Mutating a minibinder against an anti-sigma factor antagonist

The target is an anti-sigma factor antagonist from an Armatimonadota bacterium.

Target sequence: MNFKMETHSIESEPPVIELEGEVDVYTAPQLKQQMINLLESGAKELIVDLTKVDYLDSTALGVLIGGLKRMREREGNMVLVCPSPRILRVFEITGLDKIFEIYHSLEDANESMGKESG

Starting minibinder: SGSSPADLEEARKAADRLEELVEKKYAPEIKRLKAGGKKLSADELQEARTELVGAALAAVKAAEKITDKELKKRVEELLAKQRKVSVELFMEQQ

Structure prediction before any mutation:
């Protein structure tokens, strides 16, 4: 399974890191570095899109936790898009669904994150 | 229709490991940190994350191979404790 990562940034919306394939010890460092790069470029909010992700291990989960913590240290936030029930179960089993805001679609994540609703 | 002795032993060992991490290693660590103890280093947090999340995933995998209700219930209870410890340890440190 090939790993792919693309970042999409549209003015006035949070940057989106789109992932595909397997996120594990071999590929998670690339994700970590991209999250750091976006934070250092001034991003206050970040979306990590797991729609096309087939596999996450504990290393990948650790990188995501670290990313959330780094964003919150700068009074920002990070949310996830995860429509796959199988991948979502990994978050539920580990309790990370209580830590992350997880949406079923990028549209839902953008609506919740980029809009003032109260 | 039941679980093999090997599968039961694997699940028991996974539950024992998860229990050790949650109750004997990291719950006391949370108490120490809340009392003003020295913060964990980045490496120590990475180790904690690897151990807790890894043990949780291993316990779920092992429990899926068995039908023993009491052992599955034990695993579920330990997973609930693991989730609480993980939230407190990782979010409280930051």
């Amino acid at each position: 399974m090939n790993f792919k990562m693309e970042t999409h940034s549209i003015e006035s919306e949070p940057p989106v890191i789109e992932l595909e394939g397997e996120v594990d010890v071999y590929t998670a460092p690339q994700l970590k570095q991209q999250m750091i790069n976006l934070l250092e470029s001034g991003a206050k909010e970040l979306i990590v899109d797991l729609t096309k992700v087939d596999y996450l291990d504990s290393t990948a989960l650790g990188v995501l936790i670290g990313g959330l913590k780094r964003m919150r240290e700068r009074e920002g936030n990070m949310v996830l898009v995860c429509p796959s029930p199988r991948i979502l179960r990994v978050f539920e089993i580990t309790g990370l669904d209580k830590i992350f805001e997880i949406y079923h679609s990028l549209e839902d994540a953008n609506e919740s994150m980029g809009k003032e609703s109260g | 229709s039941g679980s093999s002795p090997a599968d039961l032993e694997e699940a028991r060992k996974a539950a024992d490991r998860l229990e050790e991490l949650v109750e004997k290693k990291y719950a006391p660590e949370i108490k120490r940190l809340k009392a003003g103890g020295k913060k964990l280093s980045a490496d120590e947090l990475q180790e904690a994350r690897t151990e807790l999340v890894g043990a949780a995933l291993a316990a779920v995998k092992a429990a899926e191979k068995i039908t023993d209700k009491e052992l599955k219930k034990r695993v579920e209870e330990l997973l609930a404790k693991q989730r609480k410890v993980s939230v407190e340890l990782f979010m409280e440190q930051q």

All structures and binding effects described here are computed, not measured.

The first mutant is V60I, in the binder's second helix, where the valine rests against target I93. Predicted binding is weaker than for the starting design, which remains the current lead. No reliable pose emerges, so we can only infer that the extra methyl group fits poorly.

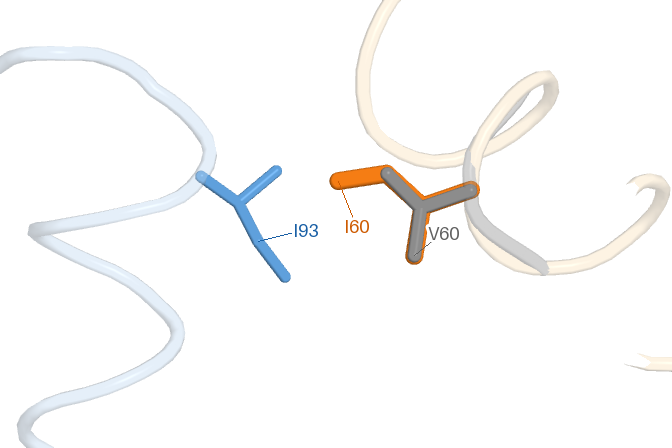
V60I overlaid on the starting pose beside target I93, with the old side chain gray, the new one orange and target residues blue. These views use one predicted model apiece and draw its polar contacts as dashes; a bond that most other predictions lack is treated as absent in the text.

F90V changes a third-helix phenylalanine that lies against target I65 and hydrogen bonds to target K69 through its backbone. This gives weaker predicted binding and an uncertain placement. Valine keeps the backbone groups but probably cannot cover the nonpolar surface that the ring does.

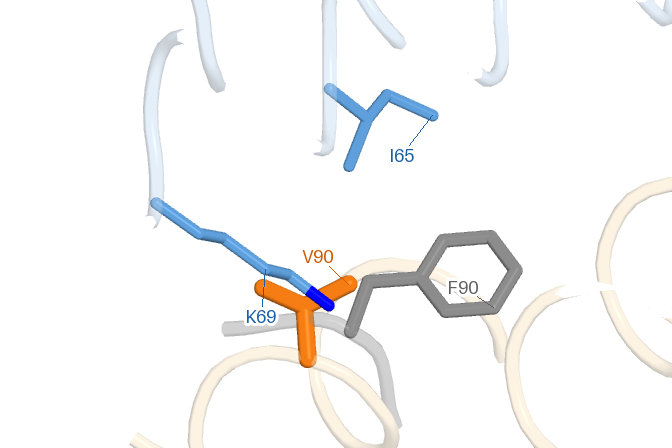
F90V overlaid on the starting pose, with target I65 and K69.

Also in the third helix, Q82A shortens a glutamine that only grazes target I93 and T94. Predicted binding is essentially unchanged, and the current lead stays. The alanine has no lasting contact, while binder L57 picks up target V90 and binder V87 loses target I99. The glutamine seems to contribute little in this design.

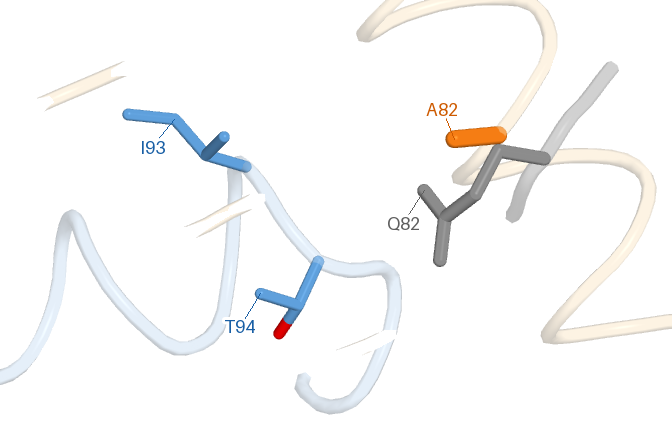
Q82A near target I93 and T94.

E64T/Q94R alters a second-helix glutamate that brushes target R89, along with the binder's last residue, which leans on target K69. The pair weakens predicted binding and leaves no dependable pose. Losing an acid near an arginine and adding a base near a lysine could both be unfavorable, but the effects cannot be separated.

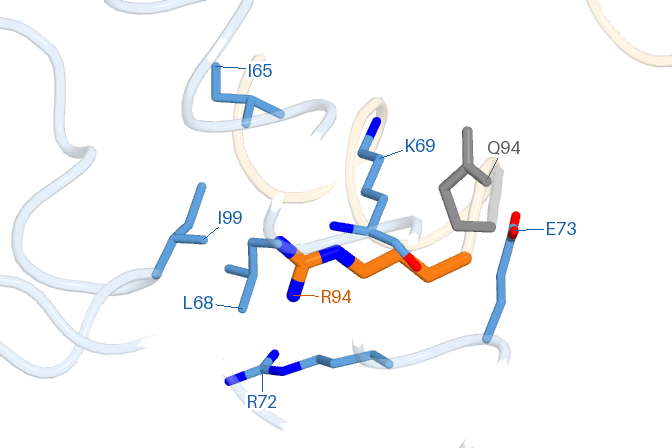
Q94R overlaid on the starting pose, with target I65, L68, K69, R72, E73 and I99.

V60P returns to the binder valine against target I93. Predicted binding comes out weaker, with no settled position on the target. Proline lacks the amide hydrogen a helix relies on, so it may distort the helix as well as the contact.

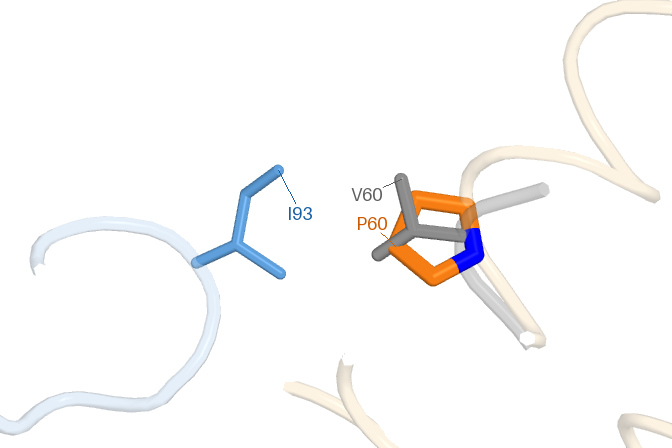
V60P beside target I93.

V60T/E64Q combines mutations at the valine on target I93 and the glutamate at the edge of target R89. The mutant is predicted to bind more weakly, and its pose is uncertain. Threonine puts a hydroxyl into a nonpolar contact and glutamine removes a charge; either could be responsible. Taken together, the position 60 mutants suggest a preference for valine's size and nonpolar character.

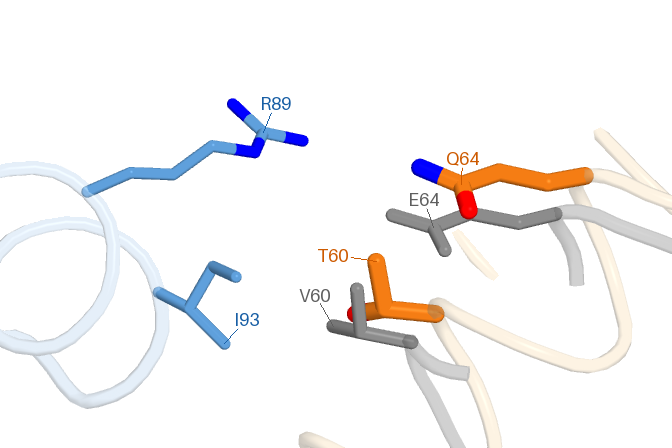
V60T/E64Q with target R89 and I93.

M91R replaces a third-helix methionine in slight contact with target L68 and K69. Predicted binding is much stronger, and this becomes the current lead. The arginine itself only skims target K98. The gains are in the second helix, where binder A42 now sits against target K69 and R70, and binder D43 forms a salt bridge with target K32. The mutation may favor a slightly different seating of the binder, though its own contacts do not explain how.

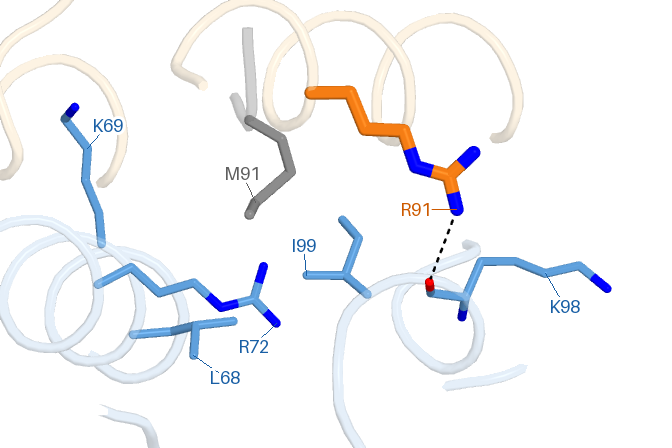
M91R with target L68, K69, R72, K98 and I99.

On this background, S86V changes a third-helix serine that lightly touches target T94 and I99. The result is far weaker predicted binding. The valine makes only glancing contact with those residues and target L96, while binder A42 and D43 lose the contacts they had gained. The branched side chain may nudge the binder out of position.

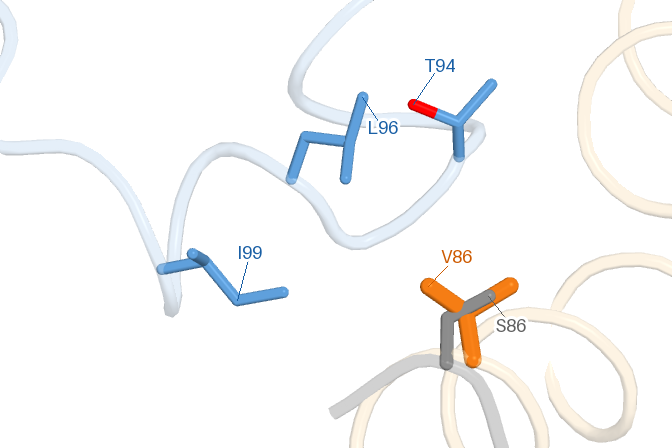
S86V with target T94, L96 and I99.

In S41A/Q46R, the loop serine just reaches target K69, while the second-helix glutamine hydrogen bonds to target K32 and lies against K32, G62 and V63. Predicted binding is much weaker, and the binder cannot be placed reliably. An arginine beside target K32 could bring crowding and charge repulsion, although the serine mutation may also contribute.

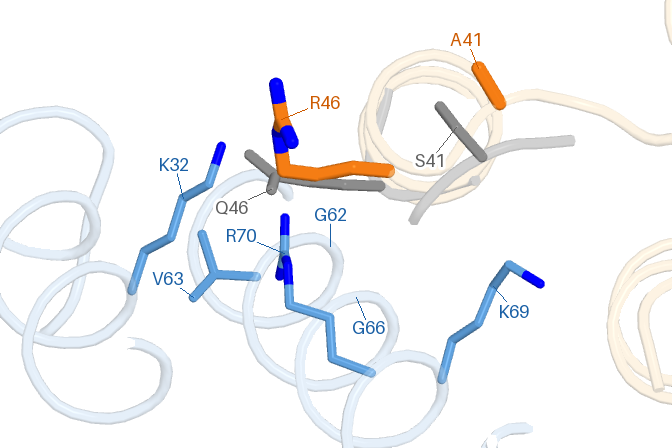
S41A/Q46R overlaid on the current lead's pose, with target K32, G62, V63, G66, K69 and R70.

S86L puts leucine in place of the binder serine bordering target T94 and I99. Here predicted binding becomes far weaker, with no trustworthy pose. As valine also costs heavily, there is probably little room at this position, despite its nonpolar neighbors.

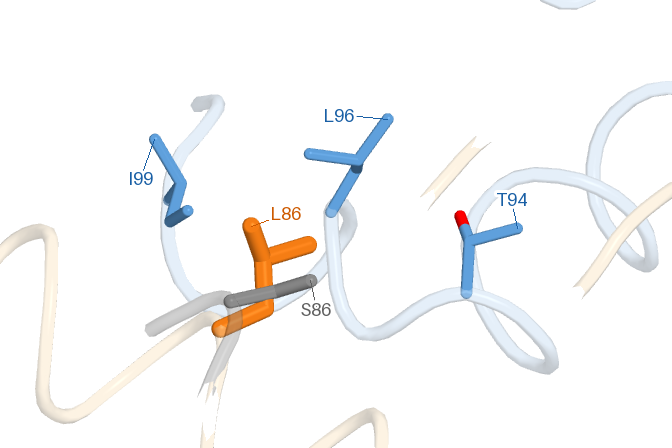
S86L with target T94, L96 and I99.

Q46I changes only the binder glutamine that bonds to target K32 and covers G62 and V63. This mutant has much weaker predicted binding. The isoleucine touches target G66 instead, and the hydrogen bond is gone. Binder V53 gains target L96, but binder A42 loses target R70, and binder D43 loses its salt bridges to target K32 and R70. A neutral amide that can accept a hydrogen bond from lysine appears to suit this site, and neither isoleucine nor arginine offers one.

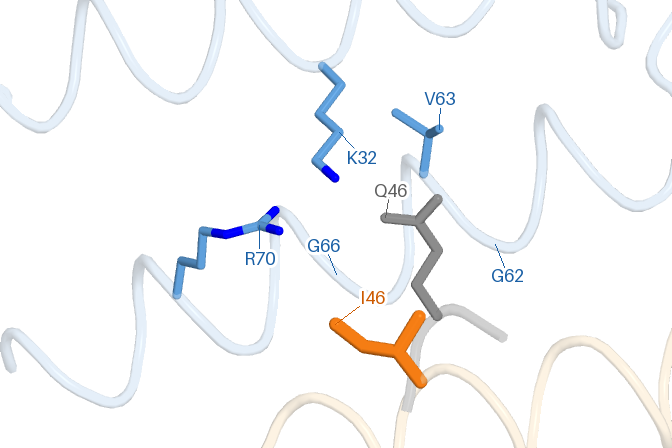
Q46I with target K32, G62, V63, G66 and R70.

Next door, L45K replaces a binder leucine nestled against target I65 and K69. Binding is predicted to be far weaker, and no clear pose is found. The likely trouble is a positive charge placed against a nonpolar side chain and another lysine.

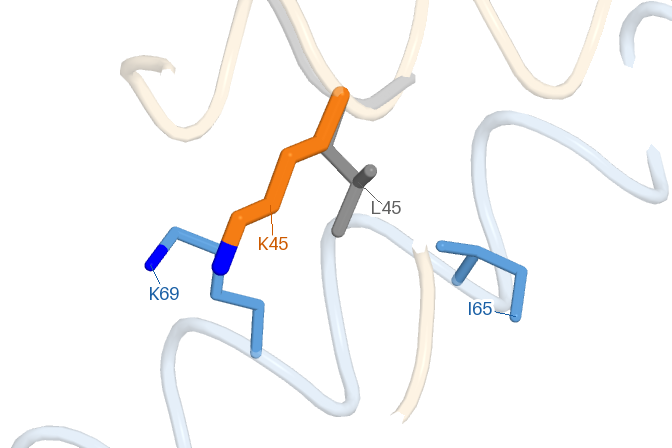
L45K overlaid on the current lead's pose, with target I65 and K69.

D43H exchanges the binder aspartate that pairs with target K32 and R70. Predicted binding weakens sharply, leaving the placement unresolved. Histidine is bulkier and carries no negative charge, so it presumably cannot sustain these salt bridges.

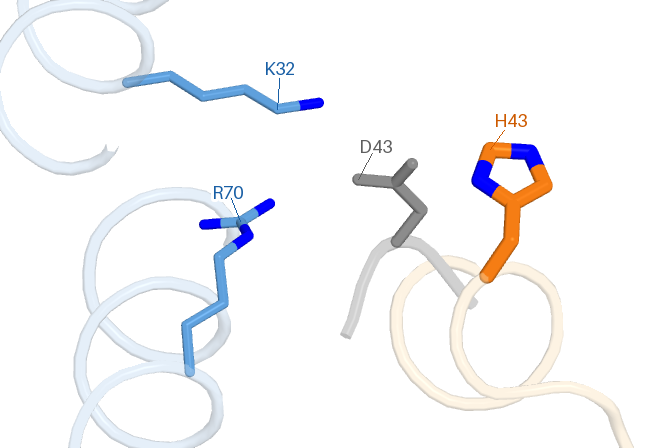
D43H with target K32 and R70.

A42T changes the binder alanine tucked against target K69 and R70. It yields much weaker predicted binding and no convincing pose. Threonine branches close to the backbone and favors helices less than alanine does, which may matter where the partners approach closely.

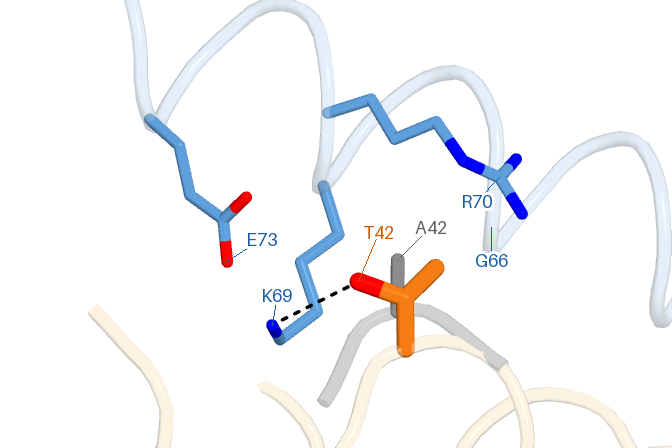
A42T with target G66, K69, R70 and E73.

Near the end of the binder's third helix, Q93N shortens a glutamine in marginal contact with target K69. Predicted binding is stronger, so the current lead is now M91R/Q93N. The asparagine hydrogen bonds to K69 through its backbone, suggesting that the shorter side chain helps indirectly, by letting the helix end settle against the target.

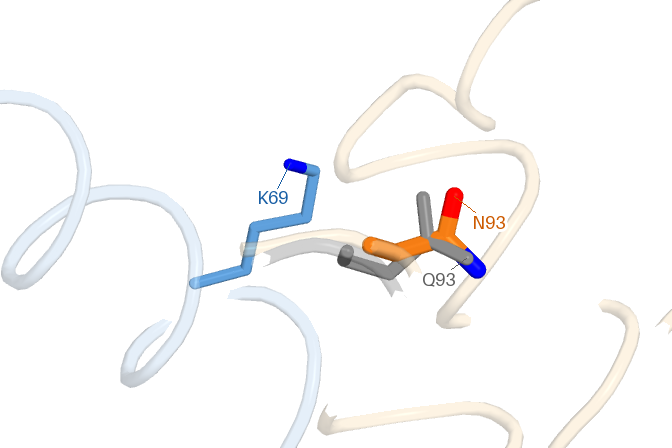
Q93N beside target K69.

R49F/V53L changes two second-helix residues: the arginine lies on target I65, and the valine on target S58, L61 and T94. With these, predicted binding is much stronger, and both are carried forward. The phenylalanine keeps I65 and also reaches target L96 and I99. The leucine keeps L61 and T94 and trades S58 for L96, while binder T50 loses a hydrogen bond to the backbone of target S58. Fuller coverage of a hydrophobic patch, with one less charge against it, probably explains the gain, but neither mutation can be credited alone.

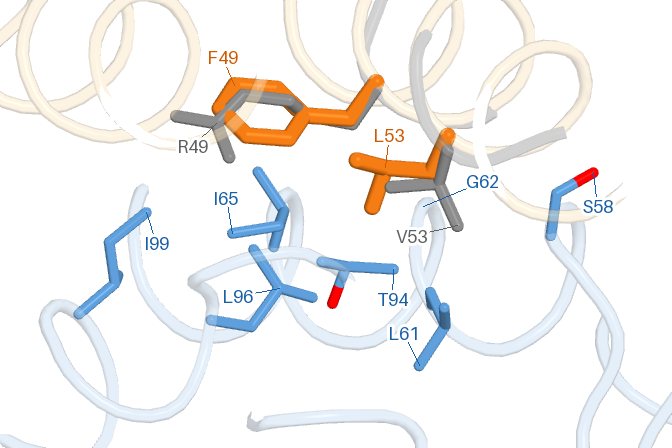
R49F/V53L with target S58, L61, G62, I65, T94, L96 and I99.

The best design overall is R49F/V53L/M91R/Q93N, with a confidently modelled interface and far stronger predicted binding than the start.

Final sequence: SGSSPADLEEARKAADRLEELVEKKYAPEIKRLKAGGKKLSADELQEAFTELLGAALAAVKAAEKITDKELKKRVEELLAKQRKVSVELFRENQ

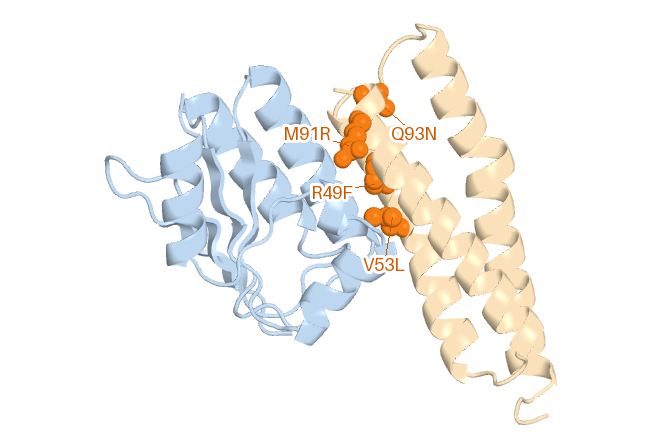
The final complex, with the target pale blue, the binder pale orange and the side chains that differ from the start as orange spheres.

The predictions favor a hydrophobic center over target L61, I65, L68, L96 and I99, supplied by binder L45, F49, L53 and F90. Beside it, binder L57 rests on target T94, and valine is the preferred residue of those tried at binder position 60, against target I93. Binder Q82 and R83 hydrogen bond to the target backbone at T94 and I93, respectively, although Q82 seems dispensable in the starting design and R83 is untested.

Along the target's basic edge of K32, K69 and R70, the predictions favor a small binder residue at 42, an acid at 43 and a neutral amide at 46. They also prefer binder R91 and N93, probably for indirect reasons. They disfavor added bulk at binder positions 42 and 86, a positive charge at 45, proline at 60, loss of the ring at 90, and mutations that give up the polar contacts with target K32 and R70.